# Side-chain changes in a minibinder for a bacterial pyrophosphorylase

The target was a probable bacterial nicotinate-nucleotide pyrophosphorylase (carboxylating).

Target sequence: MSPVFDESERRAALELIHLALNEDLADRGDLTTAAIIPPSAQGAVSIVARRPGIVSGLPIVPLVFQKVDPQVRVELQVADGDRVDRGTVTAVLTGSTRSLLIGERTALNFLTHLSGVASLTRKFVDLAHGTRAKILDTRKTLPGWRALEKYAVRCGGGVNHRMGLYDGVLIKDNHLAAWIGLEDRPTLREAVTRARTTSPAGVTIEVEVDSLAQLQDVLQAAPDIVLLDNMPPDMMREAIALRDQQAPQVRLEASGSVTLDSVAAIAATGVDRISIGALTHSAPALDLAFDWGALA

Starting binder sequence: MSRRFRKALRPLRYLDRRLEANGGDASKMSEDNLQYVVNIFNDDDDDETEDEERRSAEMHDRLKAVYADPSLSFAEKLQRMFRLVDQ

Backbone model:
């Protein structure tokens, strides 16, 4: 299933492209291209994967060249979310050689980074295959990049957690620790109830617990999701049994200490959701490059 | 004690208490619990100084050795892991 790159992703991409081209070109432009490449030079290049992975960000490539030179033709050869291998041609670009050189690094910076996020996400998704667990991102994203990074998670087969603080309630210990008021500090159960009462209709209410006792208590307030913080698999299985007995509609999310080595066991417990910050903050770039050999 | 070591103690305490509640019988306790503890020290999602990273890597190696030792029972592995982390 191909992920949707729609207006919100396009708008985020255009803002970042503006920033990227300004930092690369400033007032003086591409000095090397101006000195070496005739203005009349025309060429064709391919964007080629140098390692296997999942591609994400291909729709951004024509957006980069729309800003650099709209006469550059971009022909996409695969779709975002597709698996690629070493040597796979993902796009072919034709036009002014100066324009192709000027846009090269900016286009590749988006594509290699987002494809890295998608590729890491797919590794986790594959390890959770055959279970009910969905692999989710977090808010641990680069400032300004969240929409695109969460899009890349979708390209990898993951699901987006809340898009921001505006998009859902997640009650953690730090919210209770920061409580300042004339009343006694609320319990987690009371905080869930208060969040439901005060939040707009349809807003997801999630609460983090770090013990089975806390879980048993918050289930009485019927949150939408309970995040199980730092629980080993047997403890997660106990949490699932409590949820099944007391509030079967409540979804359980595992978070913390989730690695490629641990995710399969966590998914096998029967948790509904697994959130992984590393998808967006520790993904290595996928090696994609312009192949100038096509200029012949 | 670093954040990662504190993070490992909670699962270890839970597992130790569950073993005790079972009268020392580990037959219903899965090996994936011990693997989870090992992987706490292999998680890229923590902010650590260079010294903390080195200690985490050393602990990861020690816990892997305990986990992989075929001569140890589940209870013996758990006890050794707990002692290693709770120094």
């Amino acid at each position: 299933m191909s992920p949707v790159f729609d207006e919100s992703e396009r708008r985020a991409a255009l803002e970042l492209i503006h920033l990227a081209l300004n930092e690369d070109l400033a007032d003086r432009g591409d000095l090397t291209t101006a000195a070496i490449i005739p203005p009349s030079a025309q060429g064709a290049v391919s964007i080629v994967a140098r390692r296997p992975g999942i591609v994400s960000g291909l729709p951004i490539v024509p957006l980069v060249f729309q800003k650099v030179d709209p006469q550059v033709r971009v022909e996409l050869q695969v779709a975002d979310g597709d698996r690629v291998d070493r040597g796979t041609v993902t796009a072919v670009l034709t036009g002014s050689t100066r324009s192709l050189l000027i846009g090269e690094r900016t286009a590749l910076n988006f594509l290699t980074h987002l494809s890295g996020v998608a590729s890491l996400t797919r590794k986790f998704v594959d390890l959770a295959h055959g279970t009910r667990a969905k692999i989710l991102d977090t808010r641990k994203t680069l400032p300004g990049w969240r929409a695109l990074e969460k899009y890349a998670v979708r390209c990898g087969g993951g699901v987006n957690h809340r898009m921001g603080l505006y998009d859902g309630v997640l009650i953690k210990d730090n919210h209770l620790a920061a409580w300042i008021g004339l009343e006694d500090r609320p319990t987690l159960r009371e905080a869930v109830t208060r969040a439901r009462t005060t939040s707009p209709a349809g807003v997801t209410i999630e609460v983090e617990v770090d013990s089975l006792a806390q879980l048993q208590d918050v289930l009485q307030a019927a949150p939408d999701i309970v995040l199980l913080d730092n629980m080993p698999p047997d403890m997660m299985r106990e949490a699932i049994a409590l949820r099944d007995q007391q509030a079967p509609q409540v979804r359980l999310e595992a978070s913390g200490s989730v690695t490629l080595d641990s995710v399969a066991a966590i998914a096998a417990t029967g948790v509904d959701r697994i959130s992984i910050g590393a998808l967006t903050h520790s993904a290595p770039a996928l090696d994609l490059a312009f192949d100038w050999g096509a200029l012949a | 004690m670093s954040r990662r070591f504190r993070k490992a103690l909670r699962p270890l305490r839970y597992l130790d208490r569950r073993l005790e509640a079972n009268g020392g019988d580990a037959s219903k306790m899965s090996e994936d619990n011990l693997q989870y503890v090992v992987n706490i020290f292999n998680d890229d999602d923590d902010d650590e100084t260079e010294d903390e990273e080195r200690r985490s890597a050393e602990m990861h190696d020690r816990l892997k050795a305990v986990y992989a030792d075929p001569s140890l029972s589940f209870a013996e592995k758990l006890q050794r892991m707990f002692r290693l982390v709770d120094q």

Nothing was measured: every structure and every effect on binding described here was predicted by a model.

## 1. Met29→Arg and Ser30→Arg

Against the starting design, which was the first template, Met29→Arg with Ser30→Arg was predicted to leave a much poorer binder. Both loop residues had only grazed the target's Asp234, and Ser30 also its Arg237. The variant could not be placed reliably on the target, so its contacts offered no explanation. Crowding or repulsion near Arg237 was possible.

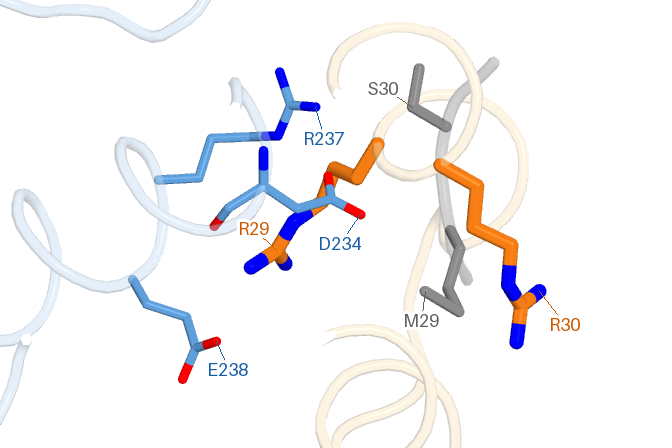
Met29→Arg and Ser30→Arg overlaid on the template's pose near Asp234, Arg237 and Glu238, with old side chains gray, new ones orange and target residues blue. Each close-up shows one of several predicted models, with close polar atoms joined by dashes; the discussion ignores those that don't recur across predictions.

## 2. Pro11→Arg

Pro11→Arg made no appreciable difference to predicted binding. In the binder's first helix, proline had rested against the target's Asn230 and Pro232. Arginine formed a salt bridge with target Asp210, hydrogen-bonded to the backbone of Asp210, Asp229 and Asn230, and lay against Pro232 and Met235. Meanwhile, the binder's Arg10 lost its salt bridge to Asp229, and Lys7 gained one. The basic side chains may largely have redistributed the same acidic partners. The template was kept.

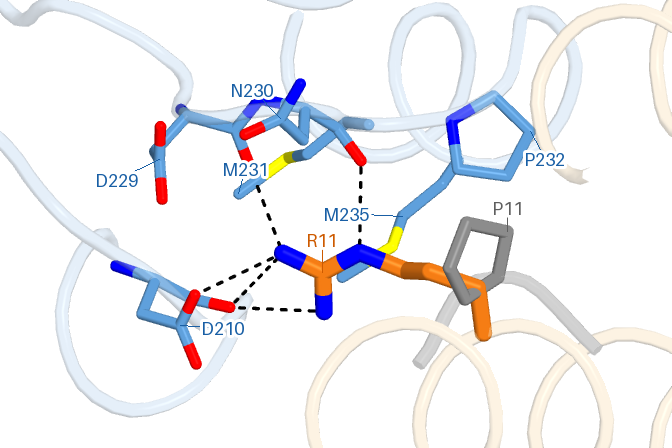
Pro11→Arg with target Asp210, Asp229, Asn230, Pro232 and Met235.

## 3. Pro11→Lys and Asp43→Gly

As a result of Pro11→Lys and Asp43→Gly, much predicted affinity was lost. Lys11 hydrogen-bonded to the backbone of target Asp229 and lay along Met231, Pro232 and Met235. The binder's loop residue Asp43 had touched target Ser257 and hydrogen-bonded to its backbone, whereas glycine held no lasting contact. Since arginine had been tolerated at position 11, suspicion fell on the glycine, which could also have loosened the loop, but neither change was tried alone.

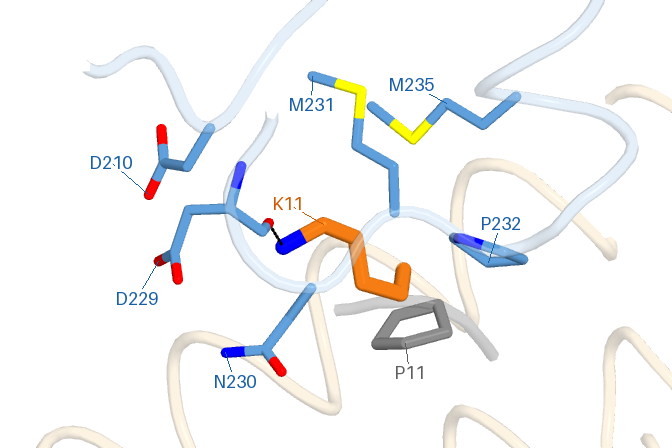
Pro11→Lys with target Asp229, Met231, Pro232 and Met235.

## 4. Tyr14→Lys and Tyr36→Asp

Computed against the template, Tyr14→Lys with Tyr36→Asp was strongly negative for binding. Tyr14, in the first helix, had covered the target's Pro232, Asp234, Met235 and Glu238. Tyr36, in the second, had nestled against Met231, Pro232, Pro233, Ser257 and Ile266. No dependable pose emerged for the variant. Charged groups probably made poor substitutes for rings on this partly nonpolar surface, although the separate costs were unknown.

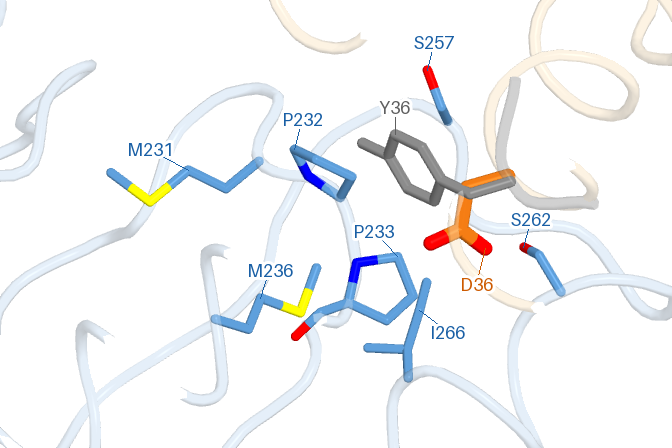
Tyr36→Asp overlaid on the template's pose among target Met231, Pro232, Pro233, Ser257 and Ile266.

## 5. Ser30→Glu and Asp45→Tyr

With Ser30→Glu and Asp45→Tyr, modelled binding came out weaker than for the template. Glu30, like serine, merely brushed the target's Asp234 and Arg237. The binder's loop residue Asp45 had formed a salt bridge with target Lys140 and a hydrogen bond with His281. Tyrosine still leaned on His281 but made neither bond. That loss was a plausible cause, though an added negative charge near Asp234 could also have contributed.

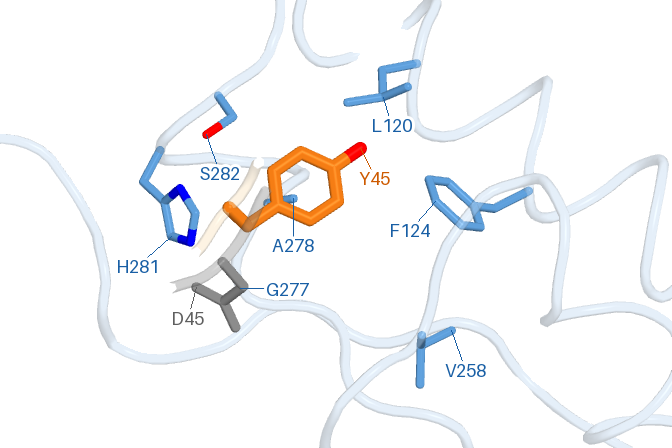
Asp45→Tyr with target His281, Ser282 and their neighbours.

## 6. Arg18→Tyr and Asp43→Trp

The binder was changed by Arg18→Tyr and Asp43→Trp, and predicted binding was impaired. Arg18, in the first helix, had formed a salt bridge with target Asp234, while tyrosine only skimmed Glu238. In the loop, Trp43 lay against target Thr259, giving up aspartate's hold on Ser257. Both changes traded a polar bond for aromatic bulk, which these polar sites apparently did not repay. Their shares in the loss could not be separated.

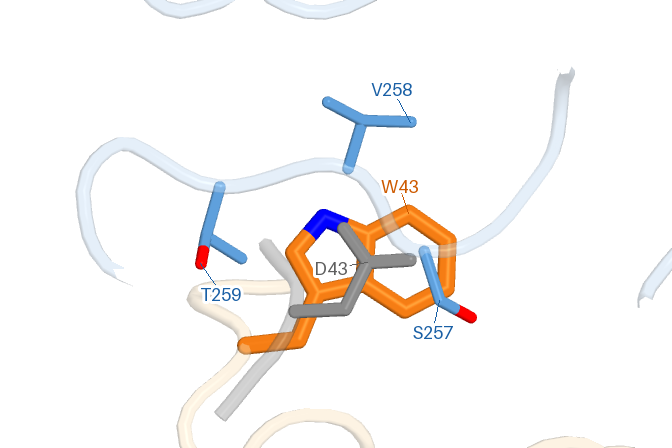
Asp43→Trp with target Ser257, Val258 and Thr259.

## 7. Lys7→Asp

Against the template, Lys7→Asp alone was predicted to leave a much poorer binder. Aspartate at this first-helix position still touched target Asn230, but the backbone hydrogen bond to it disappeared. The binder's Pro11 also lost contact with Asn230, Tyr36 lost Ser257, and Asp43 lost its hydrogen bond there. A negative charge close to the target's acidic Asp210 and Asp229 may have been repelled, unsettling the interface well beyond the changed residue.

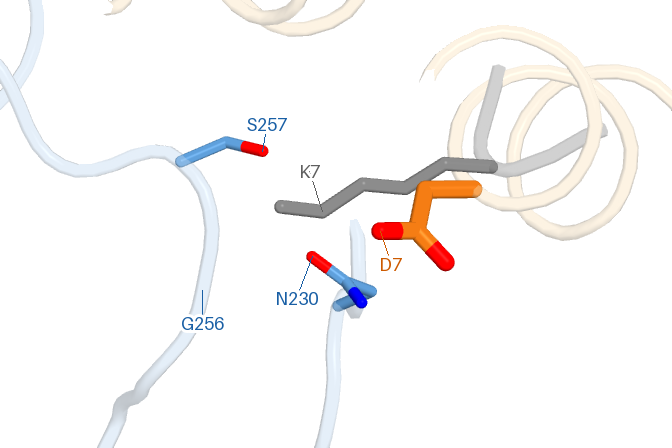
Lys7→Asp with target Asn230, Gly256 and Ser257.

## 8. Tyr14→Trp

Tyr14→Trp helped predicted binding, and the variant became the template. Tryptophan covered the same target residues, Pro232, Asp234, Met235 and Glu238, without tyrosine's hydrogen bonds to Glu238 and the Met235 backbone. The salt bridges from the binder's Arg18 to Asp234 and from Asp45 to Lys140 also vanished. A gain despite these losses suggested that a broader ring over this surface was worth more than the polar bonds it displaced.

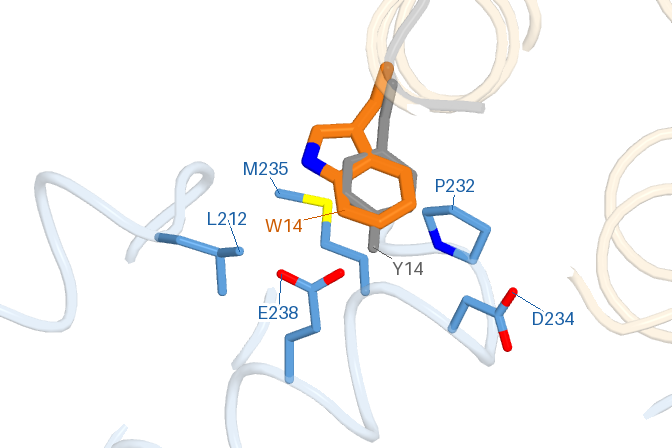
Tyr14→Trp with target Leu212, Pro232, Asp234, Met235 and Glu238.

## 9. Arg18→Lys

As a result of Arg18→Lys, predicted affinity was neither gained nor lost. In the new template, the binder's Arg18 formed a salt bridge with target Glu238, and lysine did the same. Either long, positively charged side chain seemed adequate for this pairing. Arginine was retained.

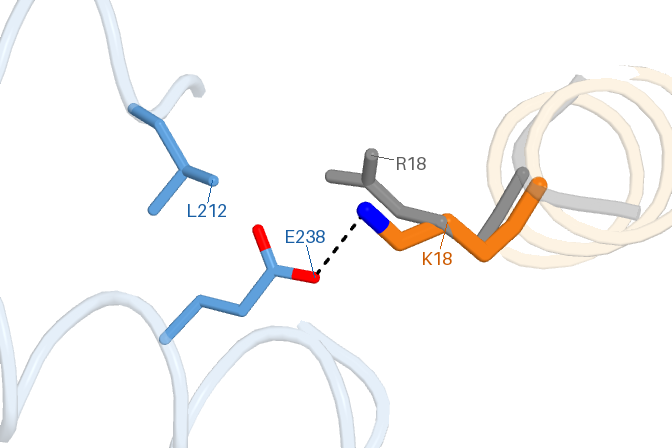
Arg18→Lys with target Leu212 and Glu238.

## 10. Gln35→Asn, Phe82→Leu and Arg83→Ala

Computed against the template, the combination of Gln35→Asn, Phe82→Leu and Arg83→Ala was positive for binding, and all three were carried forward. In the second helix, Gln35 had scarcely met target Asp261, whereas the shorter asparagine hydrogen-bonded to its backbone. The binder's Asn39 gained contact with Thr259 and Asn33 with Pro232, while Asp32 no longer sat close to the like-charged Asp234. Positions 82 and 83, in the fourth helix, had no sustained target contact before or after. Asn35 offered the most direct explanation, but indirect effects of the other two could not be excluded.

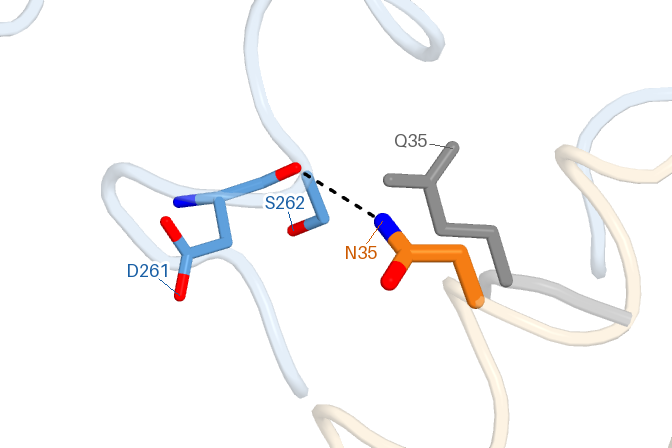
Gln35→Asn with target Asp261 and Ser262.

## 11. Ser2→Thr

With Ser2→Thr, modelled binding came out about equal to that of the template, which was kept. Neither residue, in the loop at the binder's amino terminus, engaged the target steadily, so the extra methyl group had little to act on. A contact between the binder's Asp44 and target Ser282 lapsed without evident cost.

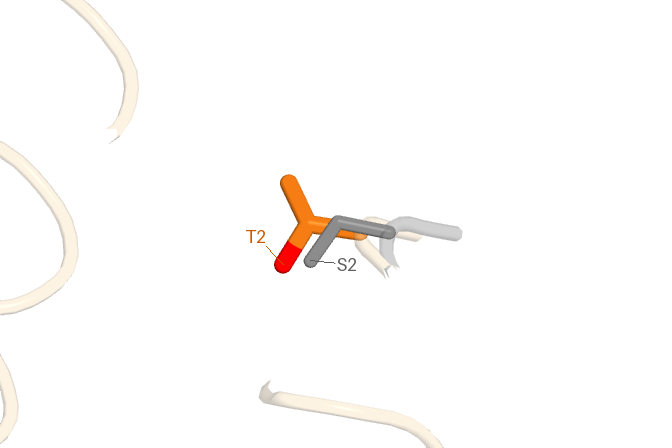
Ser2→Thr, with no target residue near enough to be drawn.

## 12. Asp16→Glu

The binder was changed by Asp16→Glu, with no net effect on predicted binding. Although position 16 lay in the first helix among interface residues, neither acid held a contact with the target. The binder's Asp44 again let go of target Ser282, suggesting that this contact mattered little. The template stayed as it was.

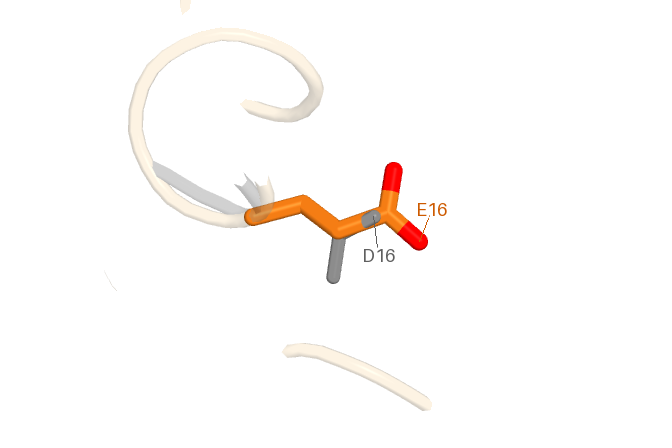
Asp16→Glu, with no target residue close enough to appear.

## 13. Trp14→Met

Against the template, Trp14→Met was predicted to leave a poorer binder. Methionine kept contact with target Met235 but lost Pro232, Asp234 and Glu238. The binder's Arg18 came to rest against Met235, and Asp32 again approached the like-charged Asp234. Nonpolar character alone appeared insufficient at position 14, where a narrow, flexible chain could not cover what a flat ring had spanned.

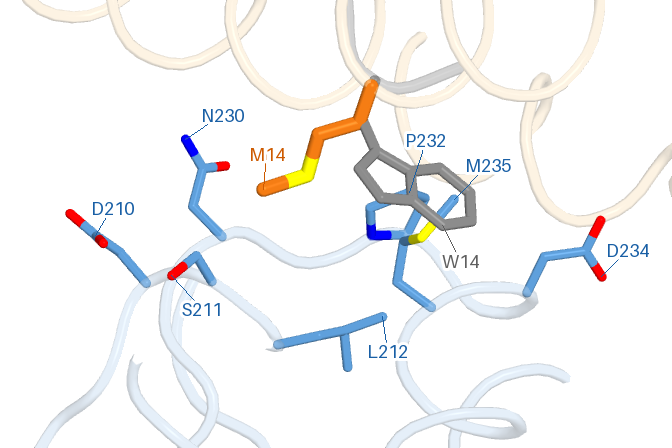
Trp14→Met with target Leu212, Pro232, Asp234 and Met235.

## 14. Arg10→Thr

Arg10→Thr left predicted binding essentially unchanged. From the first helix, arginine had lain against target Asp210 and formed salt bridges with it and Asp229, while threonine only just reached Asn230. The contacts did not explain why this cost so little, although exposed salt bridges often yield little net energy because both partners must shed water. The template kept Arg10.

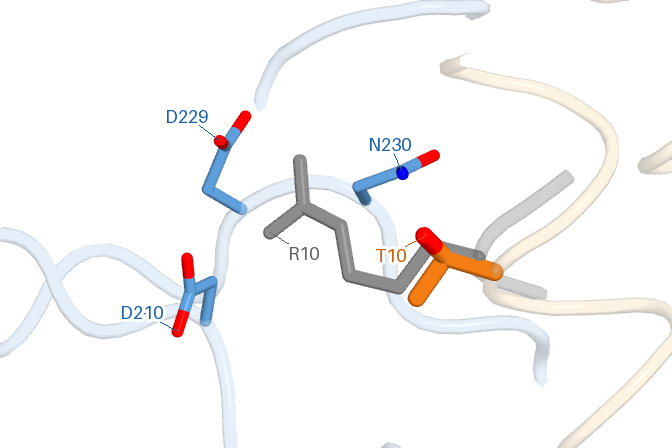
Arg10→Thr with target Asp210, Asp229 and Asn230.

## 15. Trp14→Lys, Asp32→Ser and Tyr36→Asp

As a result of Trp14→Lys, Asp32→Ser and Tyr36→Asp, predicted affinity fell steeply. Both of the binder's interface rings were removed, along with the second-helix aspartate that had touched target Ala265. The variant's position on the target was uncertain, so no new contacts could be assigned. Trial 4 had ended the same way with Lys14 and Asp36 alone, suggesting that this pair sufficed for the loss and leaving the effect of Ser32 unknown.

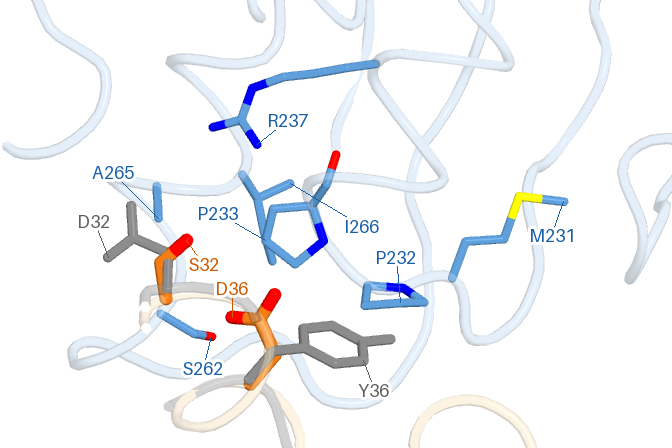
Tyr36→Asp and Asp32→Ser overlaid on the template's pose near target Met231, Pro233, Arg237, Ala265 and Ile266.

## 16. Asn33→Ser and Asp46→Pro

Computed against the template, Asn33→Ser with Asp46→Pro was positive for binding, and both changes were adopted. In the second helix, Ser33 preserved asparagine's hydrogen bonds to the side chain and backbone of target Asp234, while giving up Pro232. In the loop, Asp46 had made no lasting contact, but proline settled against target His281.

Elsewhere, the binder's Asn42 gained a hydrogen bond to Asp261, Trp14 lost Pro232, Asp43 lost its hydrogen bond to Ser257, and Asp32 moved back near Asp234. Proline may have stiffened the loop, and serine may have fitted more compactly, but the benefit could be assigned only to the pair.

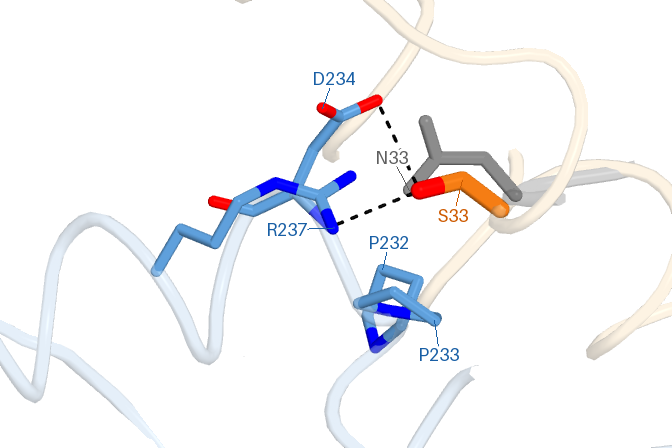
Asn33→Ser with target Pro232, Pro233, Asp234 and Arg237.

## 17. Arg10→Asn, Trp14→Asn and Arg18→Lys

With Arg10→Asn, Trp14→Asn and Arg18→Lys, modelled binding came out far weaker than for the template. Asn10 lost arginine's hold on target Asp210, Asn14 touched only Met235, and Lys18 maintained the salt bridge with Glu238. The binder's Leu15 shifted from Pro232 to Asp234, and Ser30 lost its backbone hydrogen bond to Asp234. Since Thr10 and Lys18 had each been tolerated, removal of the tryptophan was the likeliest cause, though it was not isolated here.

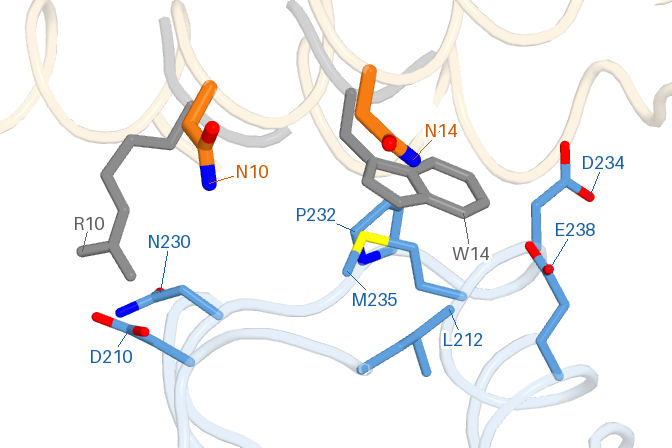
Trp14→Asn and Arg10→Asn with target Asp210, Pro232, Asp234, Met235 and Glu238.

## The resulting design

The best design overall came from trial 16 and carried Tyr14→Trp, Asn33→Ser, Gln35→Asn, Asp46→Pro, Phe82→Leu and Arg83→Ala. It was predicted to bind far better than the starting design, with a confidently modelled interface.

Final binder sequence: MSRRFRKALRPLRWLDRRLEANGGDASKMSEDSLNYVVNIFNDDDPDETEDEERRSAEMHDRLKAVYADPSLSFAEKLQRMLALVDQ

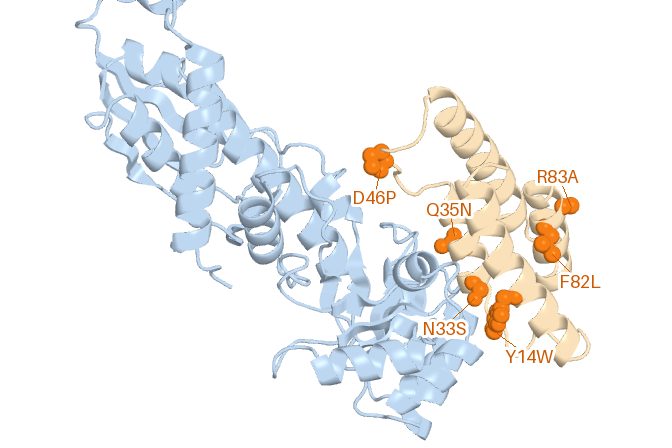
The final complex, with the target pale blue, the binder pale orange and the side chains that differ from the start as orange spheres.

## What the predictions favored

The predictions favored aromatic rings on the target surface running from Met231 to Glu238. At binder position 14, over Asp234, Met235 and Glu238, tryptophan did better than either tyrosine or methionine. Tyr36 covered Met231, Pro232, Pro233 and Ile266 and appeared to be the other anchor, although it was never changed alone.

Around these rings, the favored design used compact side chains: Ser33 hydrogen-bonding to target Asp234, Asn35 to the Asp261 backbone, and Pro46 resting on His281. Each arrived together with other changes. Arginine and lysine served equally at binder position 18, opposite Glu238, while the salt bridges of Arg10 proved dispensable.

The predictions argued most clearly against an acid in place of the binder's Lys7, beside target Asn230, and against replacing both rings with charged residues. Paired arginines at 29 and 30, glycine or tryptophan at 43, and tyrosine at 18 or 45 were also disfavored, though only in combinations. Conservative changes away from the contact surface, at positions 2 and 16, offered no predicted gain.